# Shaping a minibinder against a Bacillales group-specific protein

The starting design is a 66-residue minibinder that lays its strands, a loop and a helix against a group-specific protein from Bacillales.

Target sequence: MDYVYHMVPKEMKRELLISLNEIKLLHPELYETYSKKYFNHPERASLLLKSIPKLNCLWNDVIFLLPLHPYYVYEALHSLGVSIKKDLVFYEIPTNKLIENKNAIYFYNKENYNGPAKDIPDEEVQIIDIISYQECSFLPSDTLAYFSVEHKKGVNFGMFAYIPHILSLGNINVKGVNKINWSVAPVKT

Starting binder: MRYDVKFKEEEDDFMYLVISPEGSDDDDDTLYVILGPADFGFDEEYKKEVKEFLSDNFDVNFIDDD

Folding the sequences together gives this model.
């Protein structure tokens, strides 16, 4: 069984992950106005209008998921002596929860990344069949290098830099999904 | 209709919205919208953009959370 991972929102009382794309399903009056804004002003440069190649949707339409058990991030940070919380809780989502969605991988390669405001190069996104997906069992070397450099600088930094992400267009039902603590190693198969 | 909107951030990792009709106590009326991680641009500048967008197009009341 392969998994994707998402941090648990502490205040969420429903067990359904939704994105802005789903506003039309729950509040049609909001969708109608939202759609007119995007259709009438496609030239506006903002994160609200940032598109994802190949998925053909907006950056804020998808749910971002980790393809890596978060323990590998915890272990790397902990072994470097970075001050981190021991208790961060993640959904361990079986990939069968994503079958009805349109799914892609965002590679997040360091050499192609120019900040969140820049367009995403076509080669950074690949449509995937989630049934054939295999979760990653190691931390990317660019991620570890990034941690080492930023830790030496003594600044706060992102914990998931240069880790590929799964981009899922659609809702994700997390009812009954296992919750894991990132400081606990995955069970070996 | 007027909506209450809260922005929530978990561990400086990702941002989500809590949207409910003004004055509603019904959890079934509340919408939880996942935005994304701060590193992908879902940060304080994005929050300002969303507030301007929502204010321009909807009747919303932004609620600061303690």
């Amino acid at each position: 069984m392969d998994y994707v991972y998402h941090m648990v929102p502490k205040e969420m009382k429903r067990e359904l992950l939704i994105s802005l794309n789903e506003i039309k399903l729950l509040h049609p009056e909001l969708y109608e106005t939202y759609s007119k804004k995007y259709f009438n002003h496609p030239e506006r440069a903002s994160l609200l209008l940032k598109s994802i190649p190949k998925l053909n949707c907006l950056w804020n339409d998808v749910i971002f998921l980790l393809p890596l058990h978060p323990y590998y991030v915890y272990e790397a940070l902990h072994s470097l002596g970075v001050s981190i919380k021991k208790d961060l809780v993640f959904y361990e989502i079986p990939t069968n929860k994503l079958i009805e969605n349109k799914n892609a991988i965002y590679f997040y390669n360091k050499e192609n990344y120019n900040g969140p405001a820049k367009d995403i190069p076509d080669e950074e996104v690949q449509i995937i069949d989630i049934i054939s997906y295999q979760e990653c069992s190691f931390l990317p070397s660019d991620t570890l290098a990034y941690f080492s450099v930023e830790h030496k600088k003594g600044v706060n930094f992102g914990m998931f830099a240069y880790i590929p992400h799964i981009l899922s267009l659609g809702n994700i039902n997390v009812k009954g999904v296992n919750k894991i603590n990132w400081s606990v190693a995955p069970v070996k198969t | 209709m007027r909506y209450d909107v809260k922005f929530k951030e978990e561990e400086d990792d990702f941002m989500y919205l809590v949207i409910s009709p003004e004055g509603s106590d019904d959890d079934d009326d509340t919408l939880y919208v996942i935005l994304g991680p701060a590193d992908f641009g879902f940060d304080e500048e994005y929050k300002k953009e969303v507030k301007e967008f929502l204010s321009d197009n909807f009747d919303v009341n932004f609620i600061d959370d303690d």

The binder's second strand rests by the target's Met7 and Pro9, and its third pairs with the backbone of target Ile18. The following loop reaches target Trp59 and Phe64, while the helix covers target Leu47 and Leu48. All structures and outcomes here come from computation, with nothing measured. Each variant makes swaps in the parent sequence, the best binder so far.

## The strands and their loops

What happens if valine 33 goes to histidine, glutamate 49 to lysine and aspartate 65 to glycine? The variant comes out far behind in the prediction. No reliable binding arrangement emerges. Val33, in the third strand, lies against target Ile18, Ser19 and Leu20, where a larger, polar ring may fit poorly, though any of the swaps could be responsible.

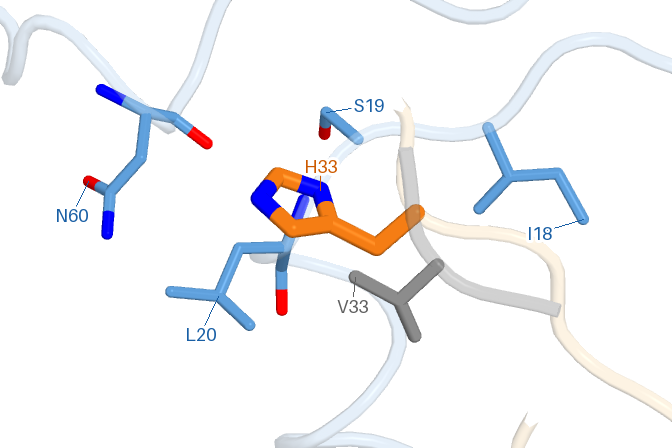
Valine 33 to histidine near target Ile18, Ser19 and Leu20, with the old side chain gray, the new one orange and target residues blue. Each close-up shows one of several predicted models, with close polar atoms joined by dashes; a bond that most other predictions lack is treated as absent in the text.

How about phenylalanine 14 to leucine with glycine 36 to proline? This pair comes out ahead in the prediction and becomes the parent sequence. Leu14 gives up target His6 but keeps Met7 and Pro9. In the loop, Gly36 only grazed target Phe64, whereas proline nestles against Trp59, Asn60 and Phe64. Its ring plausibly adds nonpolar surface and stiffens the loop, though the credit cannot be divided.

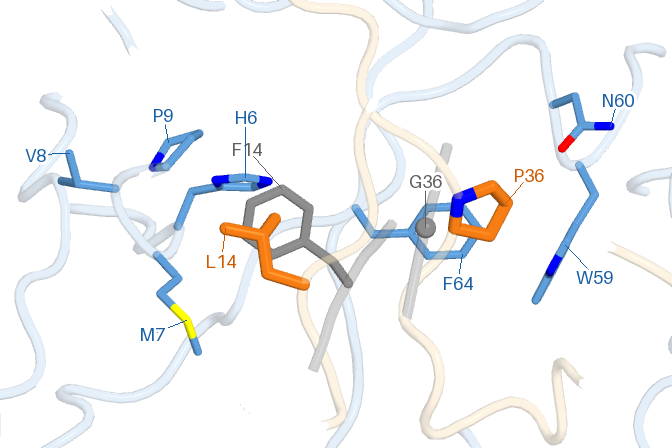
Phenylalanine 14 to leucine and glycine 36 to proline, with target Met7, Pro9, Trp59 and Phe64.

What follows from leucine 14 to lysine, threonine 30 to tryptophan and proline 37 to isoleucine? The prediction puts the variant far behind. The model cannot place it with confidence. Lysine would bring charge to the target's nonpolar Met7 and Pro9, tryptophan would add bulk near its Arg14, and isoleucine would replace a rigid ring against its Phe64. Each is a possible cause.

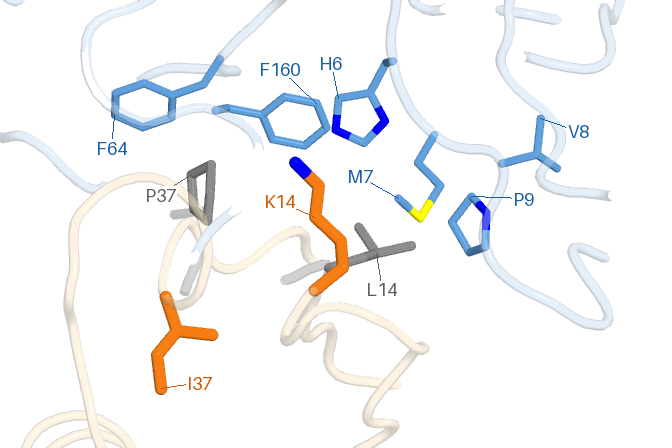
Leucine 14 to lysine and proline 37 to isoleucine, with target Met7, Pro9 and Phe64.

Where do aspartate 12 to serine, valine 18 to isoleucine and aspartate 27 to glutamate leave the binder? It comes out ahead in the prediction, and these swaps are kept. Positions 12 and 18 hardly engage the target before or after. The longer Glu27 turns a loop contact with target Lys13 into a salt bridge, and its backbone hydrogen-bonds to target Arg14, which may contribute.

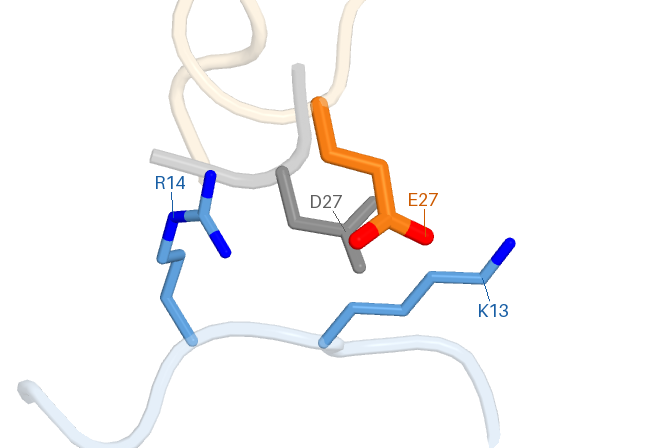
Aspartate 27 to glutamate beside target Lys13 and Arg14.

What about leucine 14 to isoleucine, glutamate 27 to asparagine and phenylalanine 53 to methionine? The prediction has them level with the parent sequence, which stays. Ile14 keeps target Met7 and Pro9, and the helix's Met53 retains target Tyr34 while adding Leu30. Asn27 loses the salt bridge but keeps the backbone bond, so that charge pair may be dispensable.

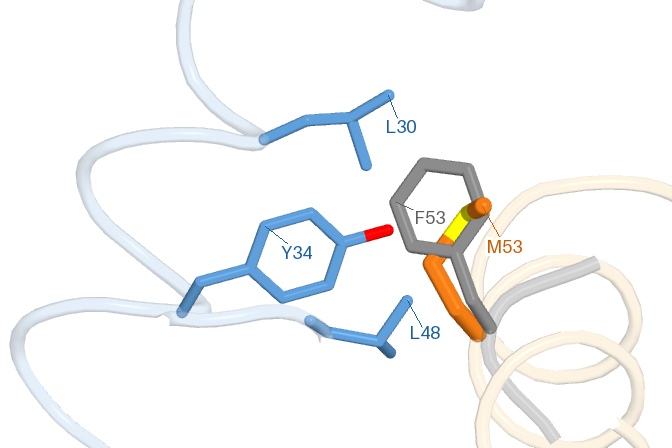
Phenylalanine 53 to methionine among target Leu30, Tyr34 and Leu48.

How does glutamate 11 to tryptophan fare alongside tyrosine 46 to leucine? It comes out behind in the prediction. In the first strand, Trp11 trades salt bridges with target Lys10 and Lys85 for packing that now includes Ile84 and Met159. On the helix, Leu46 cannot make tyrosine's hydrogen bond to target Asn60. The new nonpolar contacts apparently do not offset the costs.

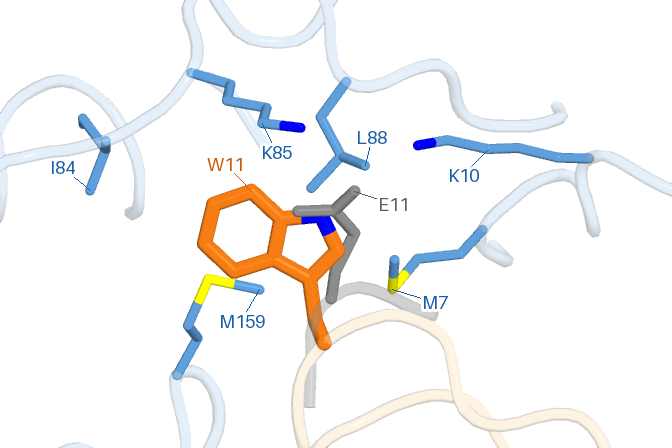
Glutamate 11 to tryptophan near target Lys10, Ile84, Lys85 and Met159.

What comes of tyrosine 32 to leucine with glutamate 49 to lysine? The variant falls behind in the prediction. Tyr32 spans target Met12, Lys13 and Arg14, while the shorter leucine meets only Pro9 and Met12. Lys49 exchanges hydrogen bonds with target Ser46 and Leu47 for one to the backbone of Arg44. Reduced cover along the target's loop may be part of the cost.

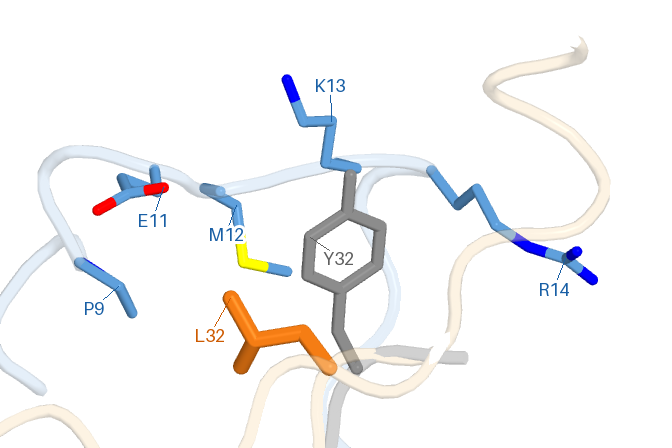
Tyrosine 32 to leucine beside target Pro9, Met12, Lys13 and Arg14.

And glutamate 11 to asparagine with leucine 17 to alanine? These come out ahead in the prediction and join the parent sequence. Asn11 loses the salt bridges to target Lys10 and Lys85, and Ala17 drops a faint contact with target Leu20. Elsewhere, binder Asp13 gains a hydrogen bond to the backbone of target Met159, while binder Phe40 leaves target Trp59 and Phe64. The swapped residues' own contacts do not explain the gain.

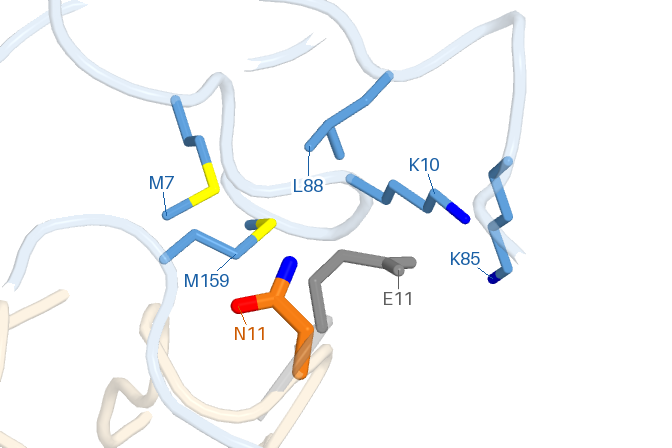
Glutamate 11 to asparagine near target Met7, Lys10, Lys85 and Leu88.

## Across the sheet, central loop and helix

What results from phenylalanine 40 to glycine and glutamate 49 to phenylalanine? The prediction is a draw, so neither is kept. Gly40 abandons target Tyr146, while Phe49 settles against target Tyr38, Arg44 and Leu48, in a spot glutamate only brushed. The loss and gain may cancel, or both may matter little.

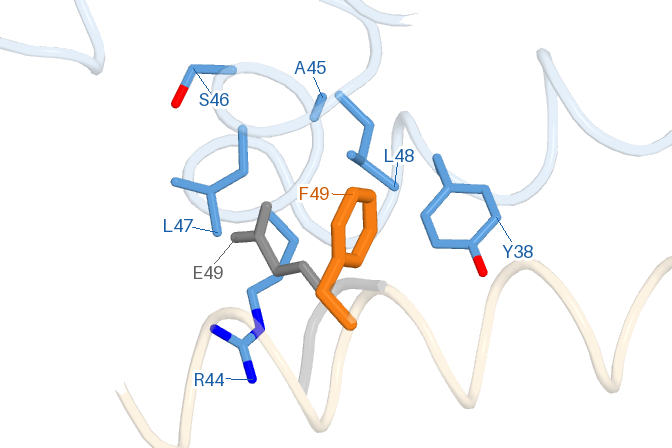
Glutamate 49 to phenylalanine near target Tyr38, Arg44 and Leu48.

How do leucine 14 to valine and glutamate 27 to tyrosine compare? Together they come out behind in the prediction. Valine still touches target Met7 but loses Pro9, suggesting it is too short. Tyr27 makes hydrogen bonds to the backbone of target Lys13 and Arg14, yet binder Pro37 loses its backbone bond to target Trp59.

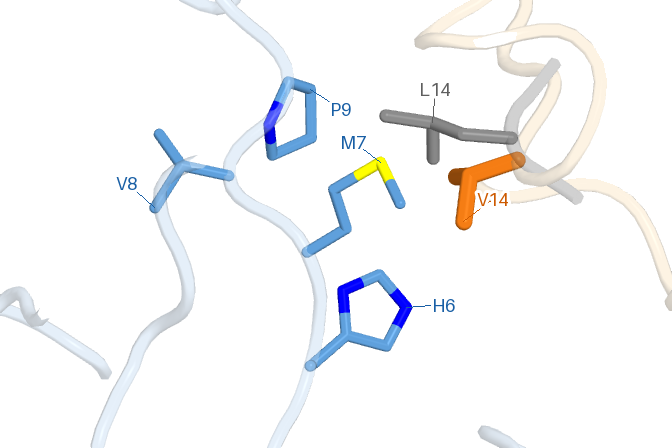
Leucine 14 to valine beside target Met7 and Pro9.

What if leucine 35 goes to isoleucine and proline 36 to valine? The variant lands far behind in the prediction. Ile35 keeps target Leu20. Val36 retains target Trp59 and Phe64 and hydrogen-bonds to Asn60 through its backbone, but loses Leu20 and Leu48. Binder Pro37 also slips off target Phe64, hinting that proline 36 shapes the surrounding loop.

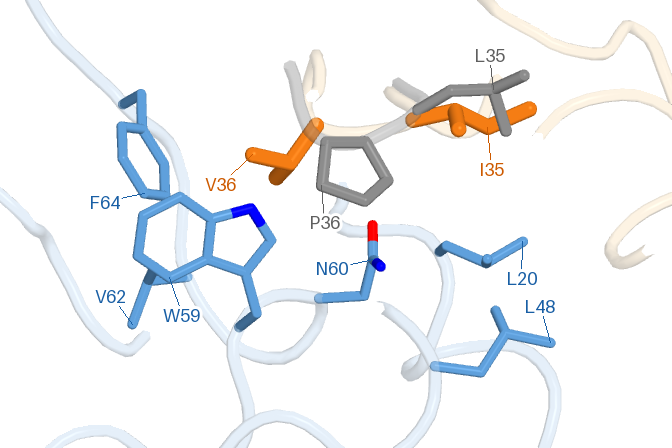
Proline 36 to valine and leucine 35 to isoleucine, with target Leu20, Leu48, Trp59 and Phe64.

What is the effect of isoleucine 34 to glutamine with phenylalanine 58 to asparagine? In the prediction, this variant comes out far behind. Gln34 loses target Leu17 and the backbone pairing with Ile18 and Leu20, keeping only His6. Just past the helix, Asn58 keeps target His27 but loses Ile23 and Leu26. Both swaps put polar amides at largely nonpolar sites, a likely source of the drop.

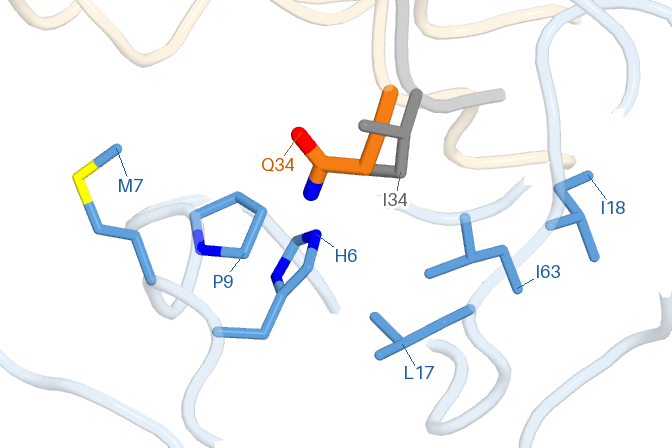
Isoleucine 34 to glutamine near target His6, Leu17 and Ile18.

Where does leucine 14 to tryptophan lead, paired with glutamate 49 to histidine? The prediction leaves it far behind the parent sequence. Trp14 reaches target His6, Met7 and Phe160 but misses Pro9, and His49 only skims target Leu48. Binder Pro36 also loses target Leu20, and binder Pro37 its bond to target Trp59, so the large ring may be displacing the binder.

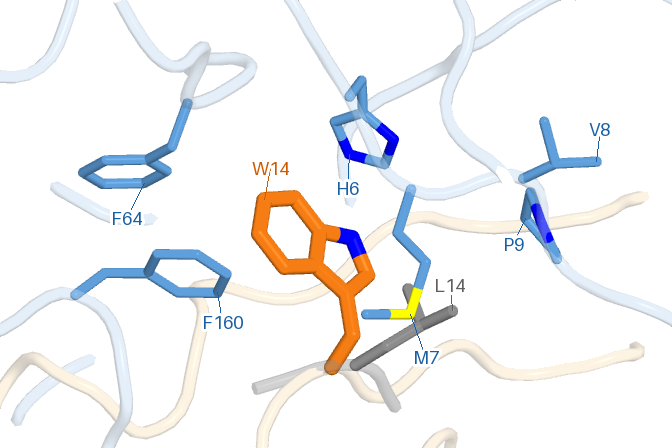
Leucine 14 to tryptophan among target His6, Met7, Pro9 and Phe160.

What about aspartate 39 to methionine, lysine 48 to glutamate and aspartate 59 to asparagine? This set comes out behind in the prediction. Met39 gives up hydrogen bonds to target Tyr108 and Tyr113 and instead lies against Trp59, Phe64, Tyr106 and Tyr108. The tyrosine hydroxyls may prefer a polar partner. Binder positions 48 and 59 stay clear of the target, though their charge changes could also count.

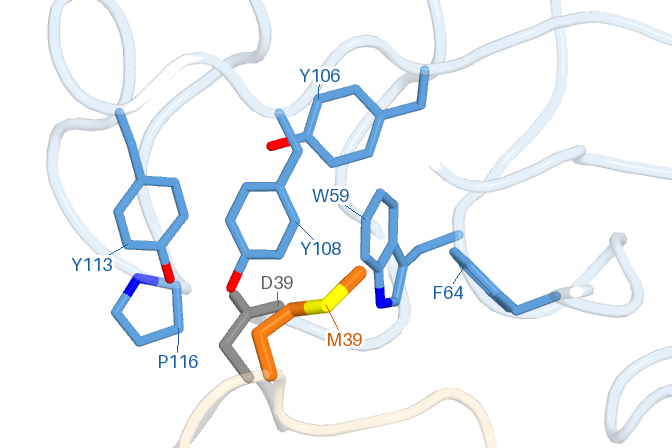
Aspartate 39 to methionine near target Trp59, Phe64, Tyr108 and Tyr113.

## The helix and nearby surfaces

How does the binder respond to glutamate 49 to phenylalanine with phenylalanine 53 to tyrosine? It comes out far behind in the prediction. Phe53 lies against target Leu20, Ile23, Tyr34 and Leu48, but tyrosine keeps only Leu20. Phe49 meets just target Leu48. Since Phe49 appeared earlier in a level variant, suspicion falls on the hydroxyl added to a mostly nonpolar pocket.

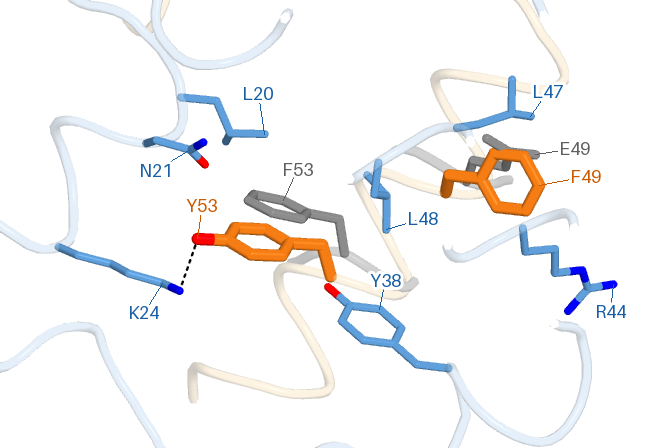
Phenylalanine 53 to tyrosine and glutamate 49 to phenylalanine, with target Leu20, Tyr38 and Leu48.

What if phenylalanine 53 to tyrosine comes with tyrosine 3 to phenylalanine and alanine 38 to lysine? The prediction places this variant behind. Tyr53 holds more of the pocket this time but still loses target Ile23, again suggesting a poorer fit. Position 3 shifts from target Leu26 to His27 and Leu30, and Lys38 makes no lasting contact.

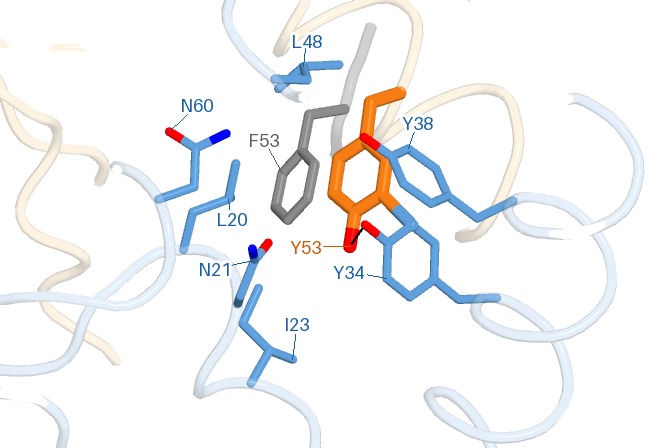
Phenylalanine 53 to tyrosine among target Leu20, Ile23, Tyr34 and Leu48.

How do isoleucine 19 to valine, isoleucine 34 to leucine and phenylalanine 40 to isoleucine fare? They come out even in the prediction, leaving the parent sequence unchanged. Leu34 preserves target His6, Leu17 and the backbone pairing, so a similar nonpolar side chain seems to serve. Val19 loses a slight touch on target Ile23, and Ile40 lets go of target Tyr146.

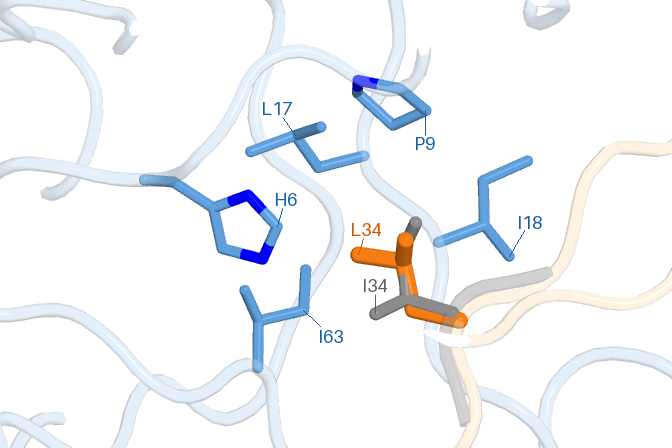
Isoleucine 34 to leucine near target His6, Leu17 and Ile18.

## What the target asks of a binder

The best design carries Asn11, Ser12, Leu14, Ala17, Ile18, Glu27 and Pro36. It comes out far ahead of the start in the prediction, with a confidently modelled interface.

Final binder: MRYDVKFKEENSDLMYAIISPEGSDDEDDTLYVILPPADFGFDEEYKKEVKEFLSDNFDVNFIDDD

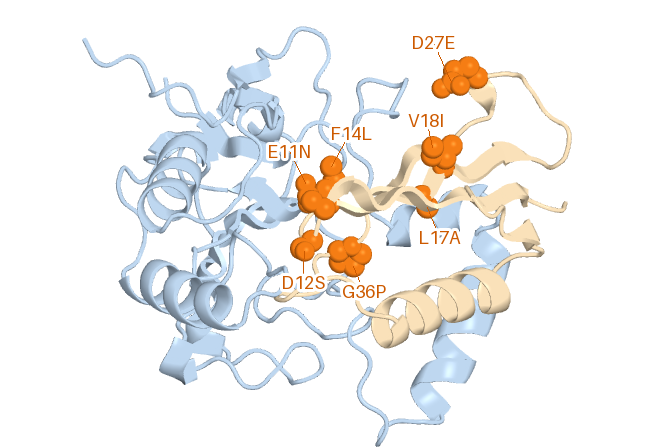
The final complex, with the target pale blue, the binder pale orange and side chains that differ from the start as orange spheres.

Although every swap was tested alongside others, the predictions favor a largely nonpolar core. Binder position 34 suits isoleucine or leucine, with its backbone paired to target Ile18 and Leu20. Position 36 suits proline against target Trp59 and Phe64, and position 14 leucine or isoleucine over target Met7 and Pro9. Position 53 takes phenylalanine or methionine near target Tyr34, with binder Phe58 covering target Ile23 and Leu26.

Around that core, the predictions favor keeping the binder's Tyr32 along the target's loop and its Asp39 bonded to target Tyr108 and Tyr113. Position 40 looks tolerant, and salt bridges from positions 11 and 27 seem optional. They argue against polar side chains at 33, 34 and 58, tyrosine at 53, valine at 36, and a charged, short or very bulky side chain at 14.